User: The target is a bacterial CBS domain-containing protein: MKIREIMTRDVQTVRPDDSIRRAAQLMDQLNVGILPVCEGRDLVGVVTDRDITVRAISAGKLPDRCKVAEVMTANPRYCYEDDPVGSVTELMAGQQIRRVPVVDRNDRLTGIVSLGDLATEAKNDRAVQGALERISSPSQPDRS
The starting binder is a nanobody (VHH): EVQLVESGGGLVQAGGSLRLSCVASGITVATSSLAWYRQPPGNERDWVATIIGRYTYYADSVKGRFTVSRDNAKNTLYLQMNSLEPEDTATYYCWDIGNTIWGQGTLVTVSS

This is the structural model for those sequences.
């Protein structure tokens, strides 16, 4: 089974020139801690709630004036549409991440895959089930 | 191990130009996402510019005056600074966005 078969295609993104306030508002609306950062369809990074807290808020930056480009992670973890679900599940477990951008062969954003997408497929794949158990363990980051 | 070494700073009169260099080892500049920061005397570091793939992004205070570029053959990142003003006085640092390693920086002093 390939990632393109389970990924979410309607992906909400931010641009590098967007304010961190817009990024935080979108994170709140979507109830997520990470957003893809794009220039058009080109994936240029990700921005996390931790990026905003540690790199902007702790430095006293004004949310309306600080740009996503200033705080984002420019070498994001991502996967390809053609990747096997099992390999992406291991990536997420190894990196302790809950959402991974999906790109085509030209590194353009085509989707996003989440723990929820993987959990739906777990009953038919022991590797996925094992990785989800590791992610769900008590040592998993708390995002309450 | 990643190392970034900045150079090219110096004293310049307002309205002048300088080009800063950042020579990298342990990473490939051509494929890395890199940034320039500056620390004015007695102040915290401020973001200046970022280069990701073919895209460049600039702080509002330097847009139109500063240009980031790469020289892949020399594994070097450049910052071309034109129309310098006294408020551009700072120690300038390059930064690999995925790492927490800073160089020692290069001092730029702009006299009025």
């Amino acid at each position: 089974m390939k990632i393109r078969e389970i990924m979410t295609r309607d992906v909400q993104t931010v641009r590098p020139d967007d304010s961190i306030r817009r990024a935080a508002q979108l994170m709140d609306q979507l109830n997520v801690g990470i957003l893809p950062v794009c220039e058009g369809r080109d994936l240029v990074g990700v921005v996390t709630d931790r990026d905003i807290t540690v790199r902007a808020i702790s430095a006293g930056k004004l949310p309306d004036r600080c740009k996503v480009a200033e705080v984002m992670t420019a070498n994001p973890r991502y996967c390809y549409e053609d990747d096997p679900v099992g390999s992406v599940t291991e990536l997420m477990a190894g990196q302790q991440i809950r959402r991974v951008p999906v790109v085509d062969r030209n590194d353009r954003l085509t989707g996003i895959v989440s723990l929820g997408d993987l959990a739906t497929e777990a009953k038919n794949d022991r590797a996925v089930q094992g990785a989800l158990e590791r992610i769900s363990s008590p040592s998993q980051p708390d995002r309450s | 191990e990643v190392q970034l070494v900045e150079s090219g700073g110096g004293l310049v009169q307002a309205g002048g130009s300088l080009r800063l260099s950042c020579v990298a080892s342990g990473i490939t500049v051509a494929t890395s996402s890199l940034a320039w920061y500056r620390q004015p005397p007695g102040n915290e570091r401020d973001w200046v510019a970022t280069i990701i793939g073919r895209y460049t992004y600039y702080a509002d205070s330097v847009k139109g005056r500063f240009t980031v570029s790469r020289d892949n053959a020399k594994n070097t990142l450049y910052l071309q600074m034109n129309s310098l003003e006294p408020e551009d006085t700072a120690t300038y640092y390059c930064w690999d966005i995925g790492n927490t390693i800073w160089g020692q920086g290069t001092l730029v002093t702009v006299s009025s």
Where do they meet?

Advisor: The site spans the target's strand residues Glu39, Asp42 and Val44, helical Ala69 and Glu70, and loop residues including Pro16, Lys61, Lys67 and Met72 through Asn75. The nanobody meets it with both CDR loops and framework. All structures and binding effects here are computed, not measured. Numbering runs sequentially along each chain rather than by an antibody scheme, and every mutation is in the binder.

User: In the first trial, does Thr50Val improve or worsen predicted binding?

Advisor: It worsens it greatly. Thr50, in CDR2, only grazes the target's Ala69, yet swapping its hydroxyl for a methyl leaves no reliable pose. So faint a contact doesn't explain the loss. The starting design remains the current lead.

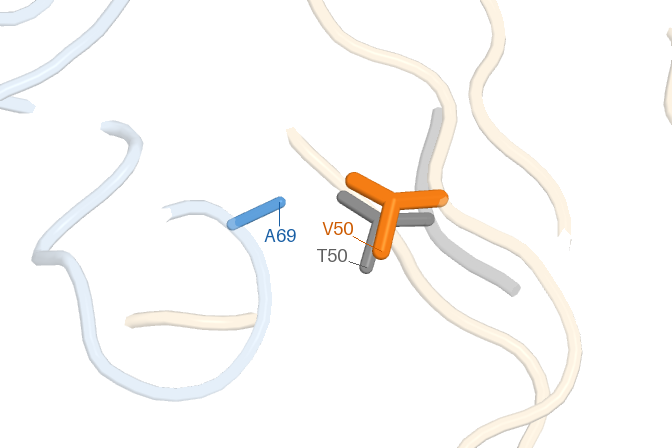
Thr50Val beside the target's Ala69, with the old side chain gray, the new one orange and target residues blue. Dashes in these pictures mark polar contacts in a single prediction; the text follows the consensus of the predictions, so the two can differ.

User: With Tyr58Lys + Ile97Tyr, is modelled binding tightened or loosened?

Advisor: Tightened, by the look of it, and this becomes the current lead. In CDR2, Tyr58 only brushes the target's Lys67, whereas Lys58 makes a backbone hydrogen bond to it. In CDR3, Tyr97 rests on the target's Ala74 as isoleucine does, but offers a broader, flatter face. Either mutation, or both, could be responsible.

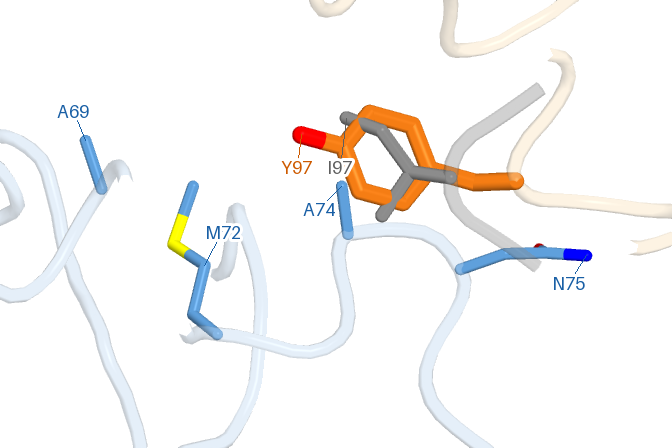
Ile97Tyr with the target's Ala69, Met72, Ala74 and Asn75.

User: Is predicted binding preserved, improved or reduced following Tyr57Phe?

Advisor: Reduced, so the current lead stays. Tyr57, in CDR2, lies against the target's Pro16 and Ala69 and hydrogen-bonds to its Glu39. Phenylalanine keeps the packing and touches Glu39 but cannot make that bond, which suggests the hydroxyl matters.

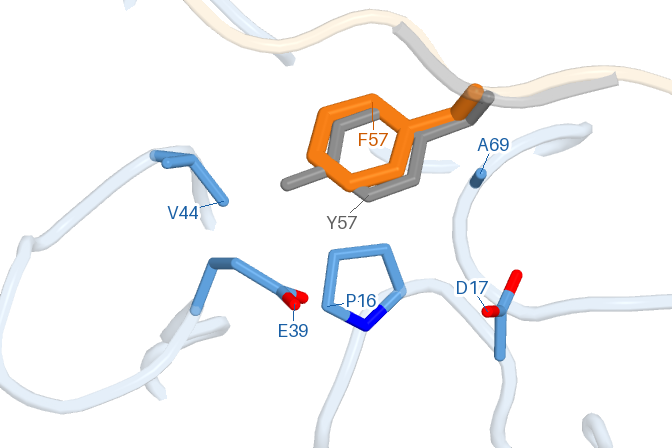
Tyr57Phe with the target's Pro16, Glu39 and Ala69.

User: Does Tyr57Val gain or lose computed affinity compared with the current lead?

Advisor: It loses a great deal, and no dependable pose emerges. Short, branched valine has neither the hydroxyl for the target's Glu39 nor, probably, the reach to cover Pro16 and Ala69. Faring worse than phenylalanine suggests that the ring counts too.

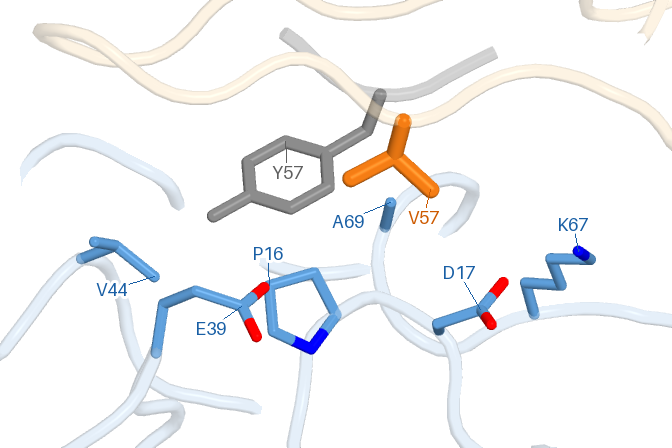
Tyr57Val with the target's Pro16, Glu39, Lys67 and Ala69.

User: Any predicted binding penalty from Ile52Met + Gly98Phe?

Advisor: Yes, a heavy one, with the binder no longer placed convincingly. In the current lead, CDR2's Ile52 sits against the target's Val44 and Ala74, while CDR3's Gly98 skims its Asn75. A longer chain at 52 or a ring replacing flexible glycine might disturb the fit, but their effects can't be separated.

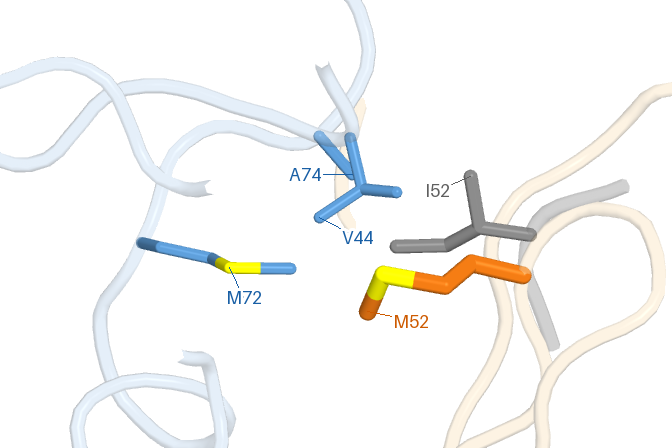
Ile52Met with the target's Val44, Met72 and Ala74.

User: Can you tell me whether Tyr55Arg improves or worsens modelled binding?

Advisor: It worsens it sharply. Tyr55, in CDR2, covers the target's Glu39, Asp42 and Val44 and hydrogen-bonds to Asp42. Arginine contacts only Asp42, forming a salt bridge while the binder's neighboring Arg54 loses its own. The charge pairing apparently just changes hands, at the cost of the ring's wider packing.

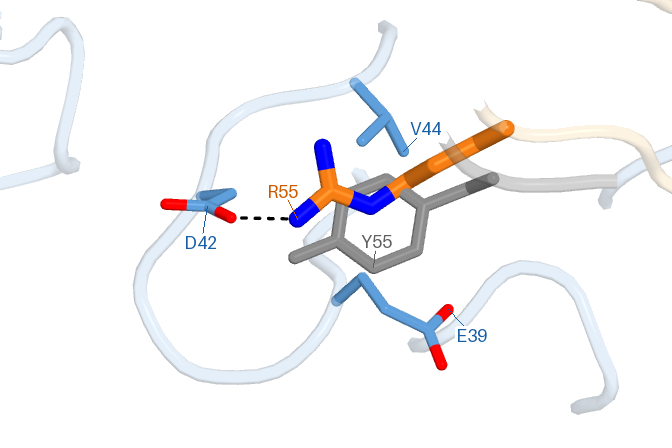
Tyr55Arg with the target's Glu39, Asp42 and Val44.

User: With Ser33Tyr, is predicted binding tightened or loosened?

Advisor: Greatly loosened, it seems, and no trustworthy pose remains. In the current lead, CDR1's Ser33 nestles against the target's Ala74 and hydrogen-bonds to its backbone. Tyrosine also has a hydroxyl, but beyond a bulky ring that probably cannot fit so close to the target's main chain.

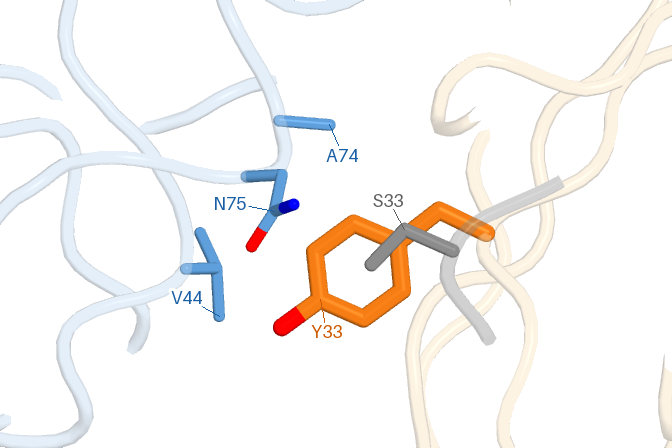
Ser33Tyr with the target's Val44, Ala74 and Asn75.

User: Following Tyr57Met, is computed binding preserved, improved or reduced?

Advisor: Much reduced, with no credible binding arrangement. Methionine is long and hydrophobic, but it presumably cannot replace a rigid, flat ring against the target's Pro16 and Ala69, and it has no hydroxyl for Glu39. The current lead keeps Tyr57.

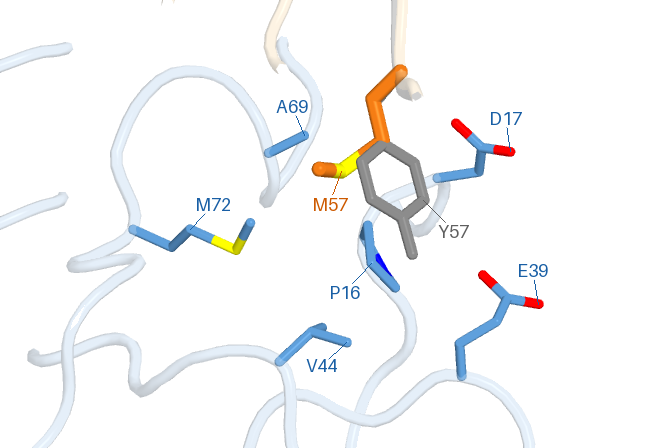
Tyr57Met laid onto the earlier design's pose, with the target's Pro16, Glu39, Ala69 and Met72.

User: Does Thr50Val, made this time on the current lead, gain or lose predicted affinity?

Advisor: It gains, and takes over as the current lead. Thr50's glancing contact with the target's Ala69 gives way to an equally light one between Val50 and Ala74, while the binder's framework Asp46 comes near the target's like-charged Glu70. Neither shift explains the gain. The same mutation fares badly without Lys58 and Tyr97, so its effect may depend on the surrounding sequence.

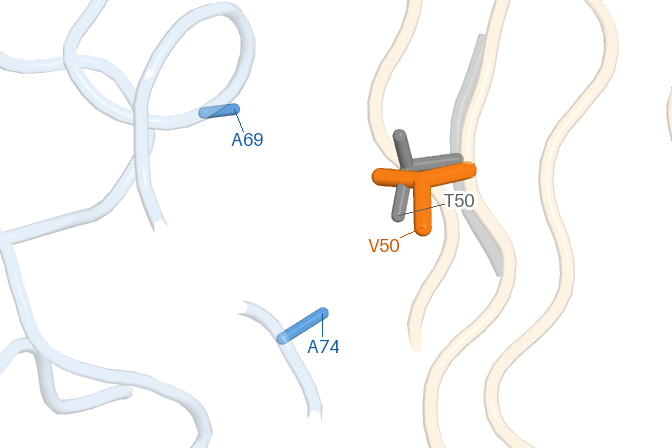
Thr50Val with the target's Ala69 and Ala74.

User: Any modelled binding penalty from Arg54Ile + Lys58Arg?

Advisor: Yes, a large one. In the current lead, CDR2's Arg54 only just reaches the target's Asp42, and isoleucine makes no consistent contact. Position 58 brushes the target's Lys67 either way. Removing a positive charge near an acidic patch could hurt, but these faint contacts settle little, and neither mutation is isolated.

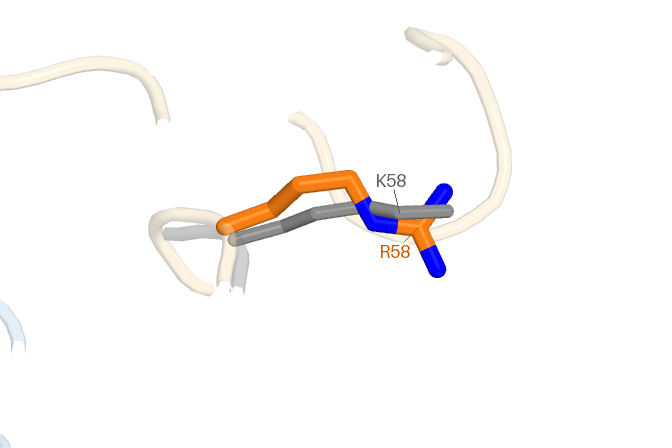
Lys58Arg, with no target residue close enough to be drawn.

User: Does Tyr97Trp improve or worsen computed binding?

Advisor: It worsens it considerably. Tyr97 rests on the target's Ala74, while tryptophan spreads across the target's Arg55, Met72, Thr73 and Ala74. The contacts don't account for the loss, though the larger ring may sit awkwardly. Touching more of the target is no guarantee of a better design.

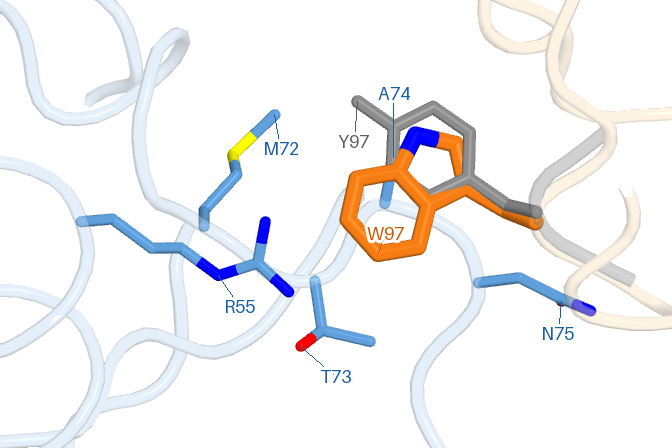
Tyr97Trp with the target's Arg55, Met72, Thr73, Ala74 and Asn75.

User: With Tyr97Ser, is predicted binding tightened or loosened?

Advisor: Loosened, by the look of it. Serine scarcely reaches the target's Ala74, where tyrosine packs, and a new contact between the binder's Ile52 and the target's Met72 doesn't compensate. Together with the tryptophan trial, this suggests that position 97 needs some bulk, within limits. Tyr97 stays.

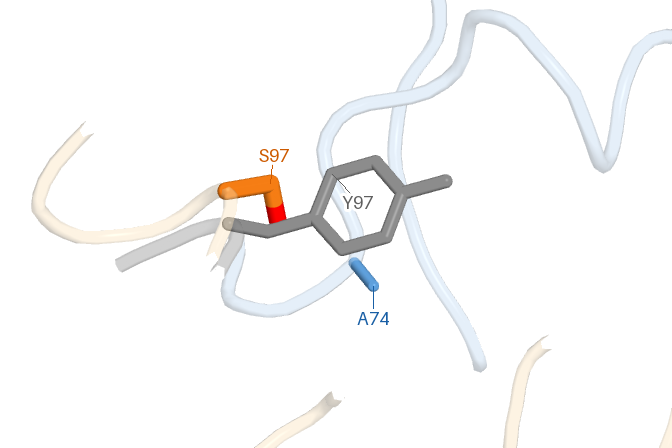
Tyr97Ser beside the target's Ala74, with the old binder laid onto the new pose.

User: Is modelled binding preserved, improved or reduced following Ser33Glu + Arg54Asn?

Advisor: Severely reduced, and the pose becomes uncertain. Glutamate cannot donate Ser33's hydrogen bond to the backbone of the target's Ala74, and asparagine removes Arg54's positive charge near the target's Asp42. Both make the binder more negative against a partly acidic site, but the blame can't be apportioned.

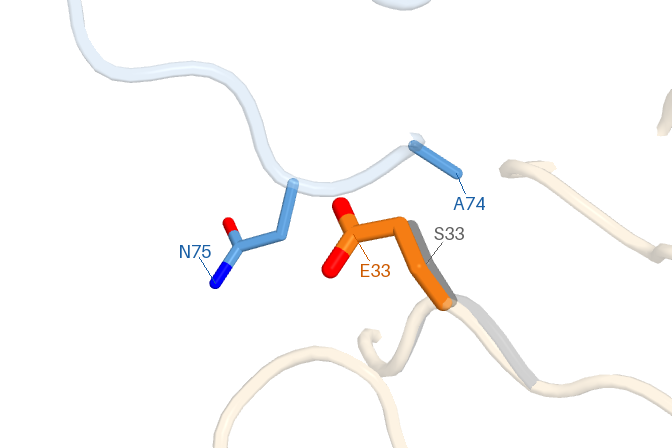
Ser33Glu laid onto the earlier design's pose, with the target's Ala74 and Asn75.

User: Does Tyr55His gain or lose computed affinity against the current lead?

Advisor: It loses substantially. Histidine keeps the hydrogen bond to the target's Asp42 and still leans on Glu39, but gives up packing against Asp42 and Val44. As with arginine, a polar link to Asp42 seems insufficient without tyrosine's broad coverage.

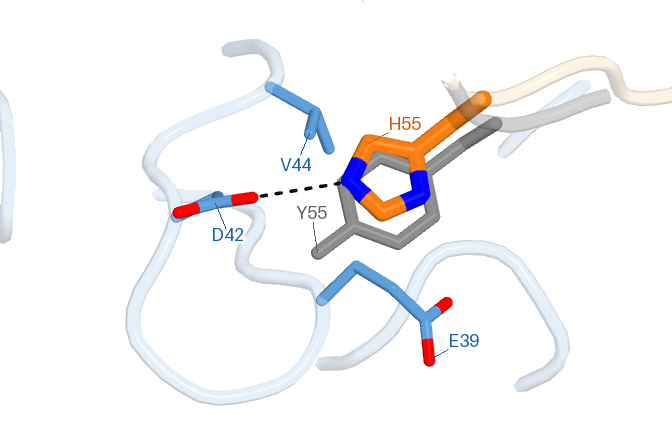
Tyr55His with the target's Glu39, Asp42 and Val44.

User: Any predicted binding penalty from Ile52Thr?

Advisor: None; it's a bonus, and this is now the current lead. Isoleucine packs against the target's Val44 and Ala74. Threonine lets go of Val44 but stays on Ala74 and hydrogen-bonds to its backbone, while the binder's Tyr57 picks up the target's Met72. A compact, branched side chain with a hydroxyl probably suits this exposed stretch of main chain.

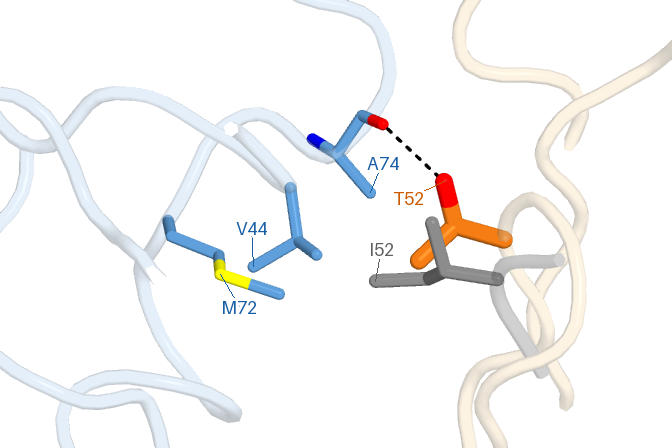
Ile52Thr with the target's Val44, Met72 and Ala74.

User: Can you tell me whether Tyr57Leu improves or worsens modelled binding?

Advisor: It worsens it drastically, leaving no reliable pose. Tyr57 now lies against the target's Pro16, Ala69 and Met72 and still bonds to Glu39. Leucine has neither ring nor hydroxyl and, like valine and methionine, suggests that hydrophobicity alone is not enough here.

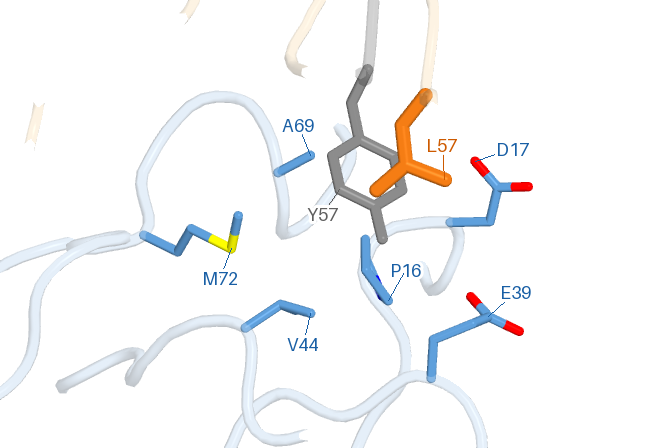
Tyr57Leu with the target's Pro16, Glu39, Ala69 and Met72.

User: With Thr52Tyr + Tyr55His, is computed binding tightened or loosened?

Advisor: Markedly loosened, it appears, and the binder finds no convincing position. A ring at 52 probably forfeits threonine's bond to the backbone of the target's Ala74 and crowds that loop. However, His55 alone is already costly in an earlier trial, where it loses the target's Val44, so Tyr52's share is unknown.

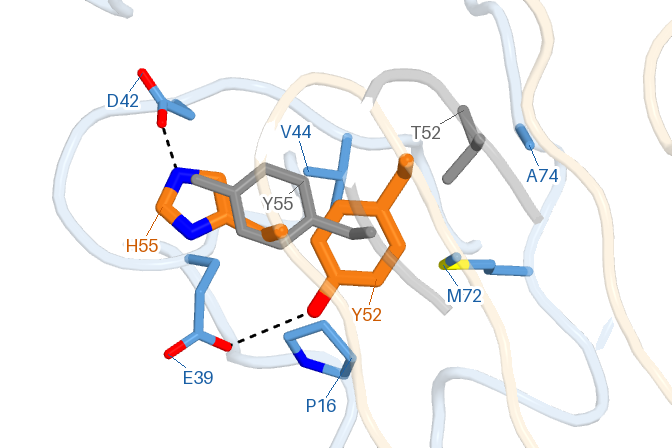
Thr52Tyr + Tyr55His with the target's Glu39, Asp42, Val44 and Ala74.

User: Which design comes out best overall?

Advisor: The one carrying Thr50Val + Ile52Thr + Tyr58Lys + Ile97Tyr. It is predicted to bind far better than the start, though its modelled interface is only moderately certain. Its sequence is: EVQLVESGGGLVQAGGSLRLSCVASGITVATSSLAWYRQPPGNERDWVAVITGRYTYKADSVKGRFTVSRDNAKNTLYLQMNSLEPEDTATYYCWDYGNTIWGQGTLVTVSS

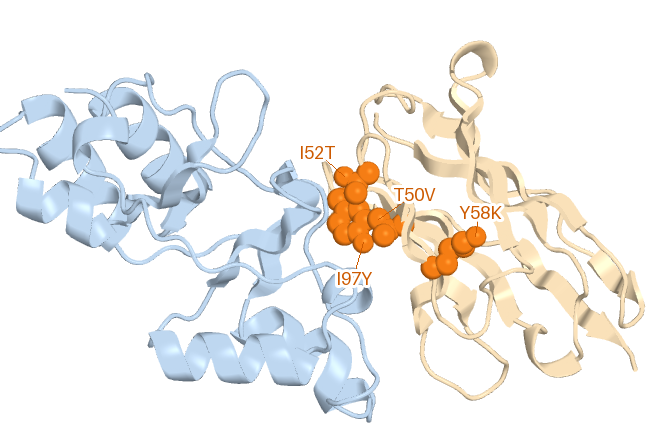
The final complex, with the target pale blue, the binder pale orange and side chains that differ from the start as orange spheres.

User: What does this target want from a binder?

Advisor: The predictions favor tyrosine at binder positions 55 and 57, each combining packing with a hydrogen bond to an acid. Tyr55 covers the target's Val44 and bonds to Asp42; Tyr57 covers its Pro16, Ala69 and Met72 and bonds to Glu39. Along the target's Ala74 backbone, they favor small hydroxyl residues, Ser33 and Thr52. Position 97 does best with tyrosine, which finally lies across the target's Thr73, Ala74 and Asn75.

Around these, the binder's Arg54, Asp46 and Asp60 form salt bridges with the target's Asp42, Lys61 and Lys67 respectively, and its Trp47 rests on the target's Ala69 and Glu70, though none is tested alone. Val50 is favored only with Lys58 and Tyr97 present.

The predictions argue against replacing Tyr55 or Tyr57, especially with an aliphatic residue at 57, against bulk at 33, and against tryptophan or serine at 97. Enlarging 52 or 98 and removing the charge at 54 also look risky, although that evidence comes only from paired mutations.